Nanobody variants against a GYD domain-containing protein from Burkholderiaceae

Target sequence: MPEFILMTRLSPEALRSPVNAEAHEERALERIARACPGVEWKHSYAMLGQYDFLDIFSAPDLQTAMRVSALMRTLGRAHSEVWPAIPRKDFHTIIAAMS

Starting nanobody (VHH) sequence: EVQLVESGGGLVQPGGSLRLSCAASGFFFSYYFMHWVRQAPGKGLEWIGRIDTSGDTDYAPSLKSLVTISRDNSKNTLYLQMNSLRAEDTATYYCVRTPPIGLFGFVEHWGQGTTVTVSS

Structure prediction before any mutation:
Amino acid sequence: MPEFILMTRLSPEALRSPVNAEAHEERALERIARACPGVEWKHSYAMLGQYDFLDIFSAPDLQTAMRVSALMRTLGRAHSEVWPAIPRKDFHTIIAAMS
Amino acid sequence: EVQLVESGGGLVQPGGSLRLSCAASGFFFSYYFMHWVRQAPGKGLEWIGRIDTSGDTDYAPSLKSLVTISRDNSKNTLYLQMNSLRAEDTATYYCVRTPPIGLFGFVEHWGQGTTVTVSS
Repeated sequence: MPEFILMTRLSPEALRSPVNAEAHEERALERIARACPGVEWKHSYAMLGQYDFLDIFSAPDLQTAMRVSALMRTLGRAHSEVWPAIPRKDFHTIIAAMS
Repeated sequence: EVQLVESGGGLVQPGGSLRLSCAASGFFFSYYFMHWVRQAPGKGLEWIGRIDTSGDTDYAPSLKSLVTISRDNSKNTLYLQMNSLRAEDTATYYCVRTPPIGLFGFVEHWGQGTTVTVSS
């Protein structure tokens, strides 16, 4: 399945006023599961820089990845972006074919 | 209510094998990362490995050839297969749930642990 990168930056409000993260987490994950069938979460990283989190997921198609992007933006308290990605090894195959 | 209940511990001979189970309830098991962690008597916690939502695994380098983590999402169960057991594998073994998405995940959930004793 194609892979995608979800980058998230917390709002200043979220950093200053922590909410009950566990309750929000469970509800958000349930909404994602219902709205975005076939998504598989692979990795999660905290980052230094303009984004706070980098999460890697696979989805069956672009429409499903767009649903993840839209849903994440409706959950509030954060800015998020979704970028398509391929494994570095697959990029080597593309480059080798160019010669 | 999130619950993680480990089972399958006990006394095992050196060189033997053992399969631990972790029964999960109260949450959508298939949407979380799962880990195994152990603590030998008088020692700190040692991470064994993790399994993602698709079943892909990562292990501590020193244990990679000795353990296998698997999950059965239809039974809400996490497994740890351990082979070629040694006295140093004597520990309490915990399963741990972590969130798959950084925005939502500040809380790890731990089971109560199951004790494995490896002795002659």

The site on this GYD domain-containing protein spanned both helices and strands. One helical stretch of the target presented the acidic Glu22, Glu25, Glu26 and Glu30 alongside the nonpolar Ala28, Leu29, Ile32 and Ala33, and another supplied Met72 and Leu75. The strands contributed Thr8, Phe53, Asp55 and the run of Glu40, Trp41, Lys42, His43 and Ser44, among others.

All structures and outcomes here were computed, and none was measured experimentally. Each variant was made from the current lead, meaning the best design up to that point, and compared with it. Residues are numbered sequentially along each chain, not by an antibody scheme.

1. G102L, in CDR3, gave a binder predicted to be far looser than the starting design. The backbone of binder Gly102 had hydrogen-bonded to target Ser44 and Asp55, and with leucine there the nanobody could not be placed reliably on the target. Glycine lets a backbone approach a surface closely and adopt angles that other residues resist, and the loop may have depended on either property.

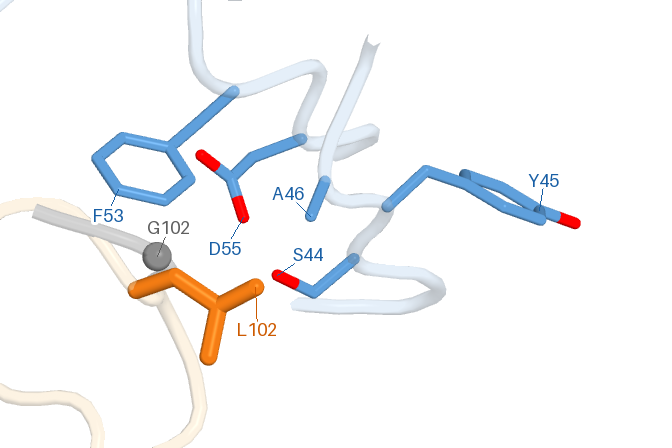
G102L, with the old residue in gray, the new one in orange, and target Ser44, Tyr45, Ala46, Phe53 and Asp55 in blue. Here and below, any dashes link polar atoms that lie close in one sampled model; the description keeps to bonds found in a majority of the models.

2. Introducing G102S into the binder sharply lowered its predicted affinity. Where glycine had made backbone hydrogen bonds to target Ser44 and Asp55, serine yielded no dependable model of the complex. Serine is small and can form hydrogen bonds of its own, so the result suggested that even a modest side chain was too much here.

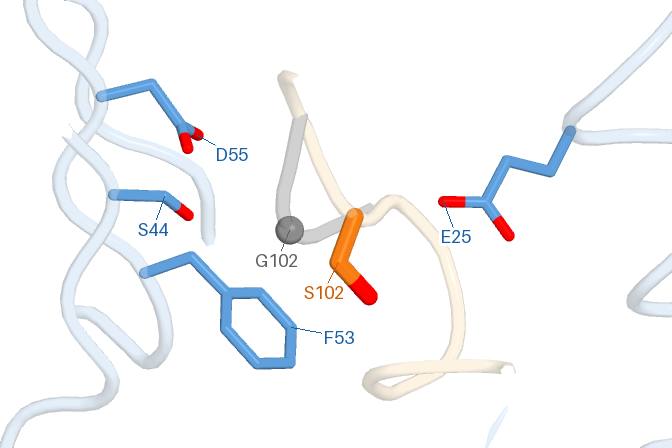
G102S beside target Glu25, Ser44, Phe53 and Asp55.

3. I101K, in CDR3, was predicted to impair binding severely. Binder Ile101 had rested against target Leu29, Trp41 and Asp55, whereas the lysine variant had no well-defined binding mode. Lysine might seem a natural partner for Asp55, but Leu29 and Trp41 made the surroundings largely nonpolar, and the position probably needed a well-fitting hydrophobic side chain.

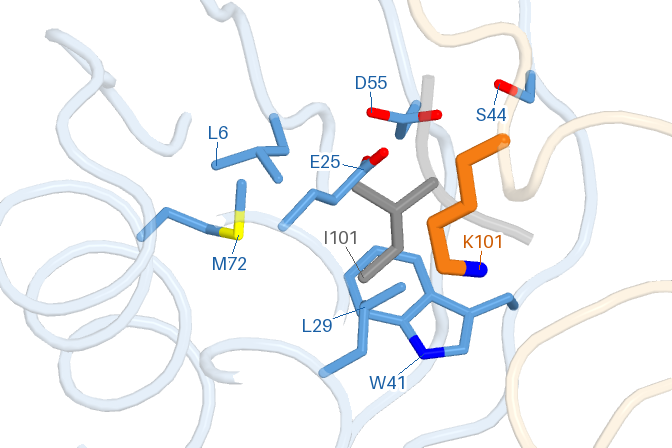
I101K among target residues including Leu29, Trp41 and Asp55.

4. With I101N installed, the nanobody was expected to be a far inferior binder. No trustworthy arrangement replaced the packing of isoleucine against target Leu29, Trp41 and Asp55. Asparagine is neutral and not far from isoleucine in size, which pointed to lost hydrophobic contact as the problem it shared with lysine. The starting design remained the current lead.

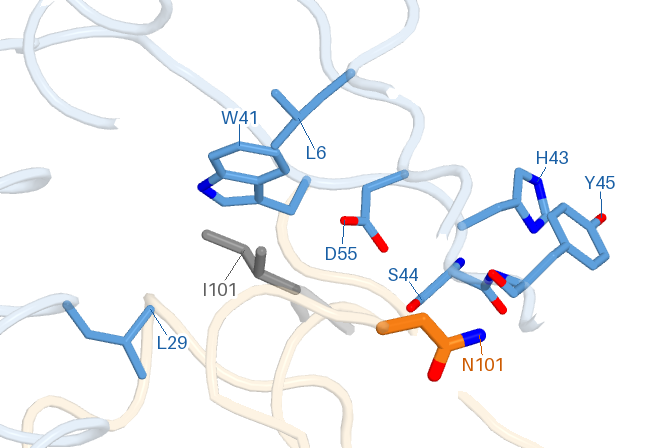
I101N laid onto the earlier design's pose, with target residues including Leu29, Trp41 and Asp55.

5. In the L103A variant, the modelled association with the target was stronger than in the current lead. Binder Leu103, in CDR3, had lain against target Met72 and Ala78, while alanine touched Thr8 on a target strand instead. Binder Ile101 also lost its contact with target Asp55. Trimming a hydrophobic side chain often costs affinity, but here the smaller residue may have let the loop settle more comfortably. L103A was carried forward.

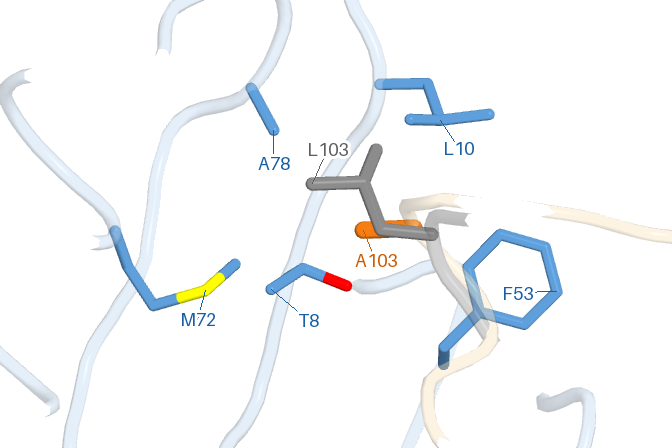
L103A with target Thr8, Leu10, Phe53, Met72 and Ala78.

6. D58E, in CDR2, left the binder looser in the prediction than the current lead. Binder Asp58 had only grazed target His43, and glutamate made no consistent contact with the target. Nearby, binder Asp52 stopped packing against target Lys42. Since the charge was unchanged, the added length may have disturbed the way CDR2 lay along the strand.

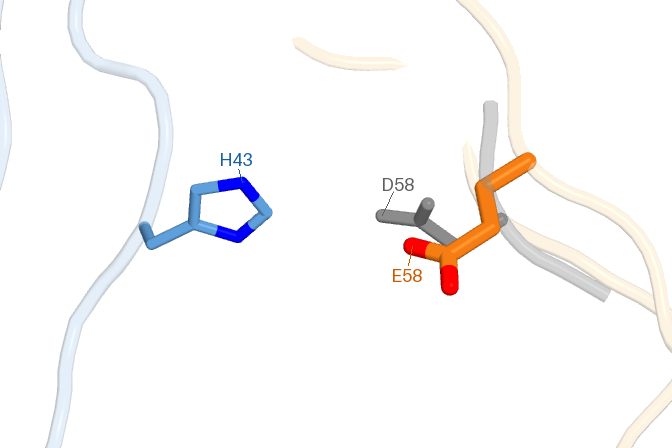
D58E near target His43.

7. Introducing R50E into CDR2 greatly reduced the computed affinity. Binder Arg50 had hydrogen-bonded to target His43 and to the backbone of Lys42, and the glutamate variant produced no convincing complex. Arginine is a long hydrogen-bond donor, whereas glutamate is a shorter acceptor of opposite charge. Loss of those bonds was a likely cause, though it could not be separated from the charge reversal.

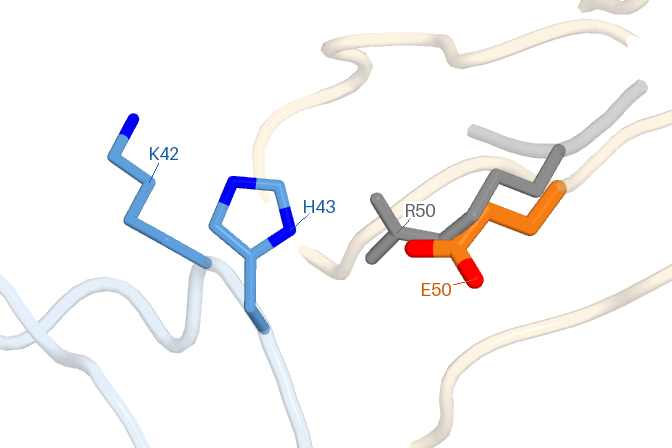
R50E with target Lys42 and His43.

8. I101L was predicted to impair binding. Leucine kept the contacts of binder Ile101 with target Leu29 and Trp41 and also reached Asp55. Meanwhile, binder Phe104 lost its packing against target Ile32 and gained contact with Arg77. Leucine cost less than lysine or asparagine had, consistent with a hydrophobic position, but its different branching apparently shifted the neighboring part of CDR3.

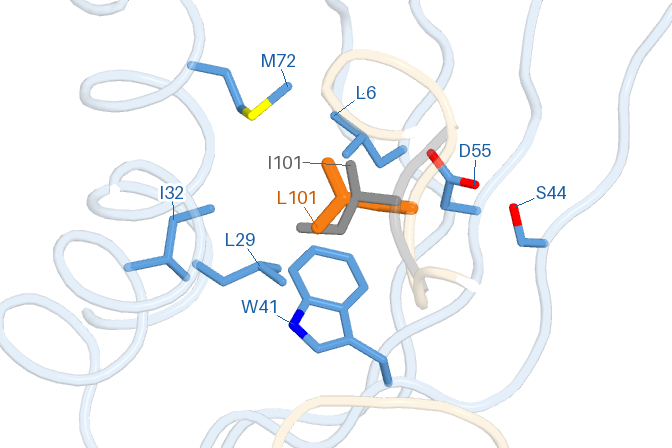
I101L among target residues including Leu29, Ile32, Trp41 and Asp55.

9. With S54G installed in CDR2, the nanobody was modelled as a superior binder. Binder Ser54 had packed against target Glu40 and hydrogen-bonded to Lys42, and glycine hardly reached either. However, binder Thr53 gained a backbone-to-backbone hydrogen bond with target Trp41. The flexibility of glycine may have let the loop align with the target strand, which was apparently worth more than the serine contacts. S54G was kept, making L103A+S54G the current lead.

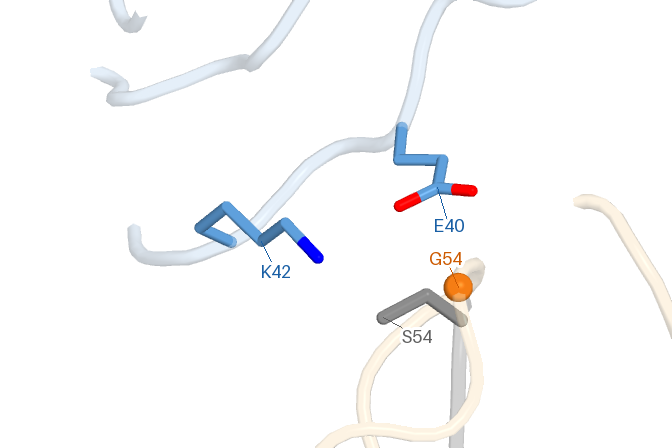
S54G beside target Glu40 and Lys42.

10. In the F104R variant, predicted binding was much weaker than in the current lead. Binder Phe104, in CDR3, had nestled among target Glu25, Ala28, Ile32, Met72 and Leu75, and with arginine the placement of the nanobody became uncertain. This mostly nonpolar pocket between helices suited an aromatic ring. Any attraction to Glu25 presumably could not pay for burying a charge there.

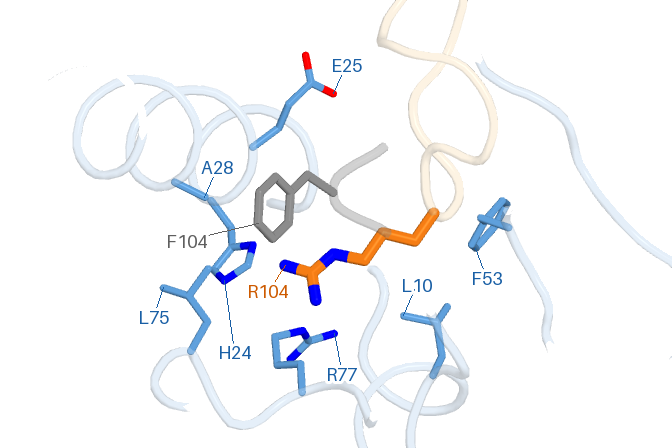
F104R laid onto the earlier design's pose, with target residues including Glu25, Ala28, Leu75 and Arg77.

11. I101L, now made on the L103A+S54G lead, gave a binder computed to be looser than that lead. Leucine again added target Asp55 to the contacts with Leu29 and Trp41, and binder Phe104 again came away from target Ile32. The same trade in both backgrounds supported the idea that the shape of isoleucine helped seat Phe104.

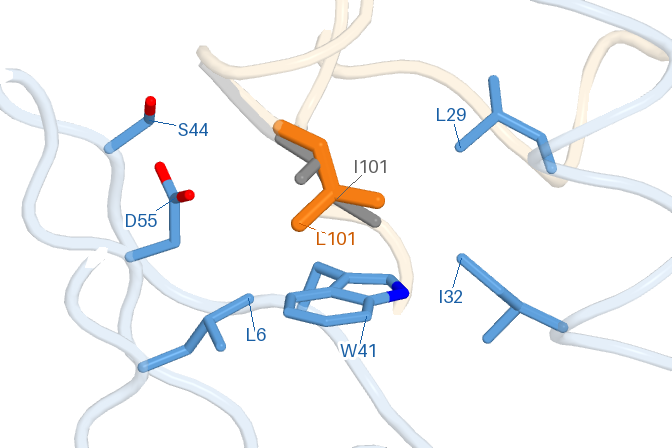
I101L with target Leu6, Leu29, Ile32, Trp41, Ser44 and Asp55.

12. Introducing D52R into CDR2 lowered the expected affinity by a wide margin. Binder Asp52 had packed against target Lys42 and formed a salt bridge with it. Arginine still touched Lys42 and hydrogen-bonded to its backbone, but could not pair with its charge. Binder Phe33 also lost contact with Lys42, and binder Tyr32 lost its hydrogen bond and packing with target Glu25. Removing the salt bridge seemed to loosen the interface as far as CDR1.

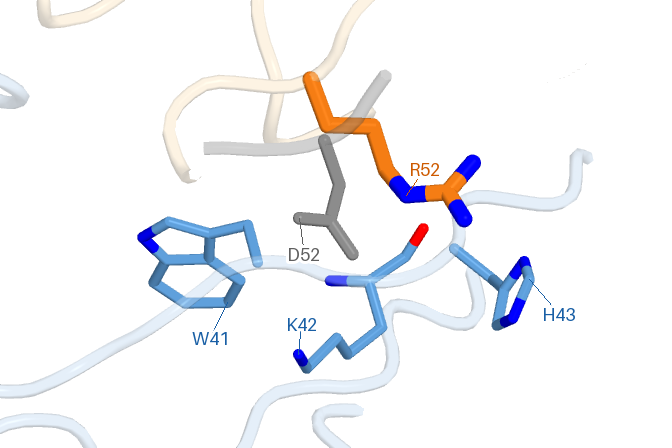
D52R with target Trp41, Lys42 and His43.

13. R97H, at the base of CDR3, was predicted to weaken binding. In the current lead, binder Arg97 formed salt bridges with target Glu22 and Glu25, while histidine held no lasting contact. Binder His109 also stopped packing against Glu22. Binder Tyr32 gained a hydrogen bond to target Glu26, and binder Pro99 gained contact with Glu25, but these did not compensate. Shorter and mostly uncharged, histidine was probably a poor match for the acidic helix.

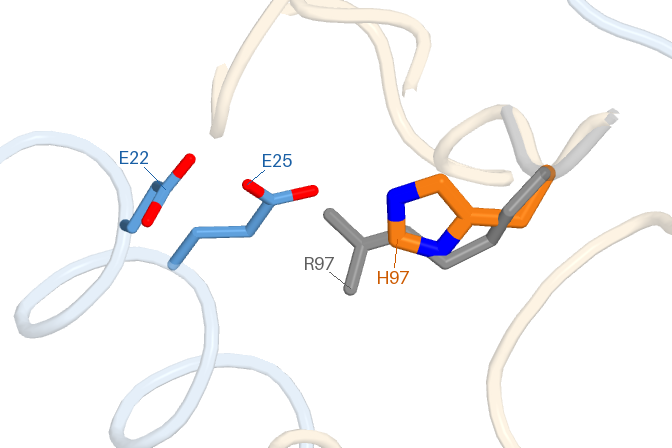
R97H near target Glu22 and Glu25.

14. With G105D installed in CDR3, the nanobody was expected to be an inferior binder. Binder Gly105 had only brushed target Glu25, and the aspartate made a backbone hydrogen bond to it. In CDR1, binder Phe28 moved its backbone hydrogen bond and packing from target Glu26 to Glu30 and also reached Ala33, while binder Tyr31 lost contact with Glu30. An added negative charge beside the acidic helix may have outweighed the new bond and nudged the binder along it.

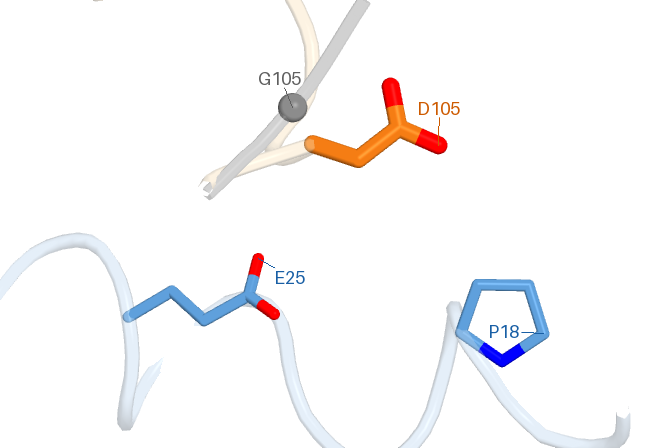
G105D with target Pro18 and Glu25.

15. In the D52L variant, the modelled hold on the target was far weaker than in the current lead. Leucine preserved the packing against target Lys42 but not the salt bridge. Binder Phe33 came off Lys42, binder Tyr32 lost its hydrogen bond to target Glu25, and binder Thr53 lost its backbone pairing with target Trp41. Because a neutral residue, like arginine, was very costly, loss of the short acidic side chain was a likelier explanation than charge repulsion alone.

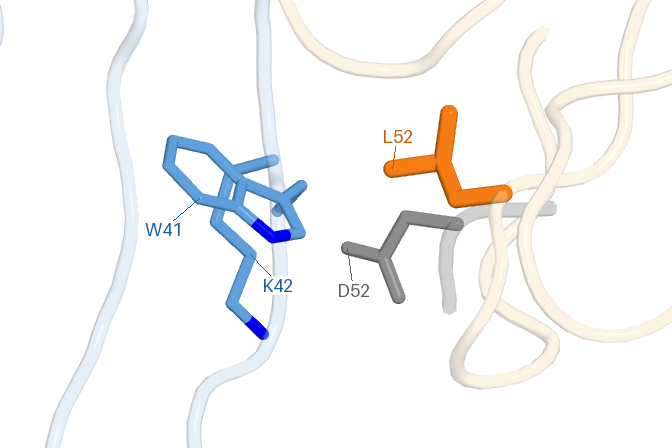
D52L beside target Trp41 and Lys42.

16. G102I gave a binder predicted to be much looser than the current lead. The backbone of binder Gly102 had still hydrogen-bonded to target Asp55 in this lead, and the isoleucine variant could not be positioned with any certainty. A side chain that branches next to the backbone restricts its angles and probably left the loop too little room.

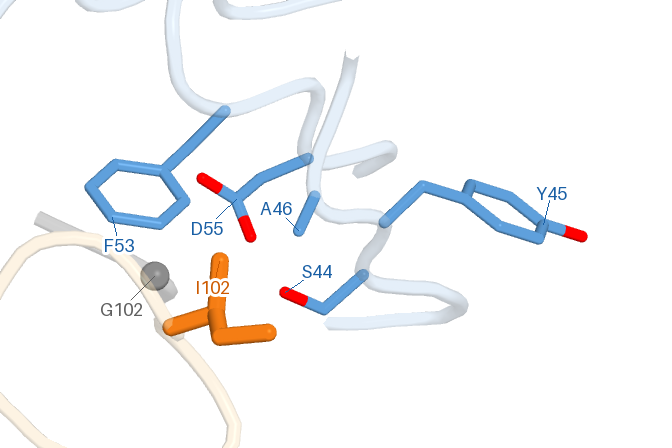
G102I with target Ser44, Tyr45, Ala46, Phe53 and Asp55.

17. Introducing G102F caused a large drop in predicted affinity. In place of the complex in which binder Gly102 bonded to target Asp55, no reliable structure emerged. Small polar, aliphatic and aromatic replacements had all fared alike, which suggested a need for glycine itself.

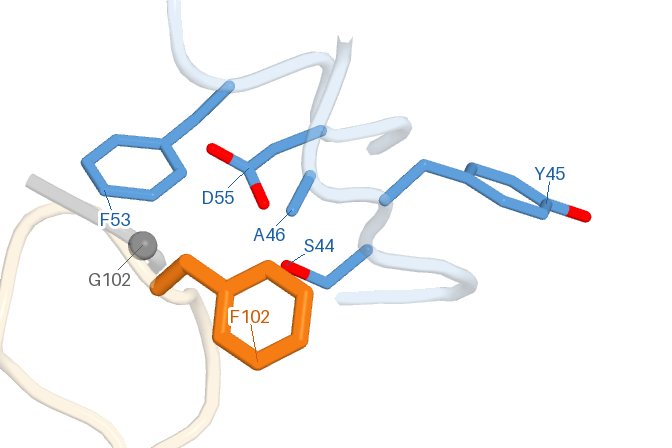
G102F among target Ser44, Tyr45, Ala46, Phe53 and Asp55.

The best design overall was L103A+S54G. It was predicted to bind far better than the starting design, and its interface was modelled with moderate confidence.

Final sequence: EVQLVESGGGLVQPGGSLRLSCAASGFFFSYYFMHWVRQAPGKGLEWIGRIDTGGDTDYAPSLKSLVTISRDNSKNTLYLQMNSLRAEDTATYYCVRTPPIGAFGFVEHWGQGTTVTVSS

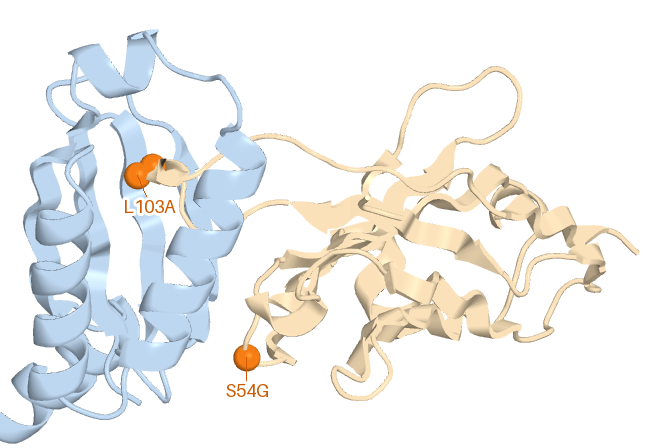
The whole final complex, with the target in pale blue, the binder in pale orange and the L103A+S54G changes as orange spheres.

The predictions favored a binder whose CDR3 fitted the nonpolar surface between the target's helices and strands. That meant Ile101 against target Leu29 and Trp41, Gly102 bringing its backbone to target Asp55, and the ring of Phe104 among target Ala28, Ile32, Met72 and Leu75. Around this core they favored matching charges and hydrogen bonds: binder Arg97 for target Glu22 and Glu25, binder Asp52 for target Lys42, and binder Arg50 for target His43 and the Lys42 backbone. Small residues were preferred at binder positions 103 and 54, where alanine outranked leucine and glycine outranked serine.

The predictions weighed most heavily against replacing binder Gly102, putting a polar or charged residue at 101 or a charge at 104, removing the acid at 52, and reversing the charge at 50. Less severely, they disfavored leucine at 101, glutamate at 58, histidine at 97 and aspartate at 105. Added contacts alone were a poor guide to predicted binding, and shape and charge that suited the site appeared to count for more.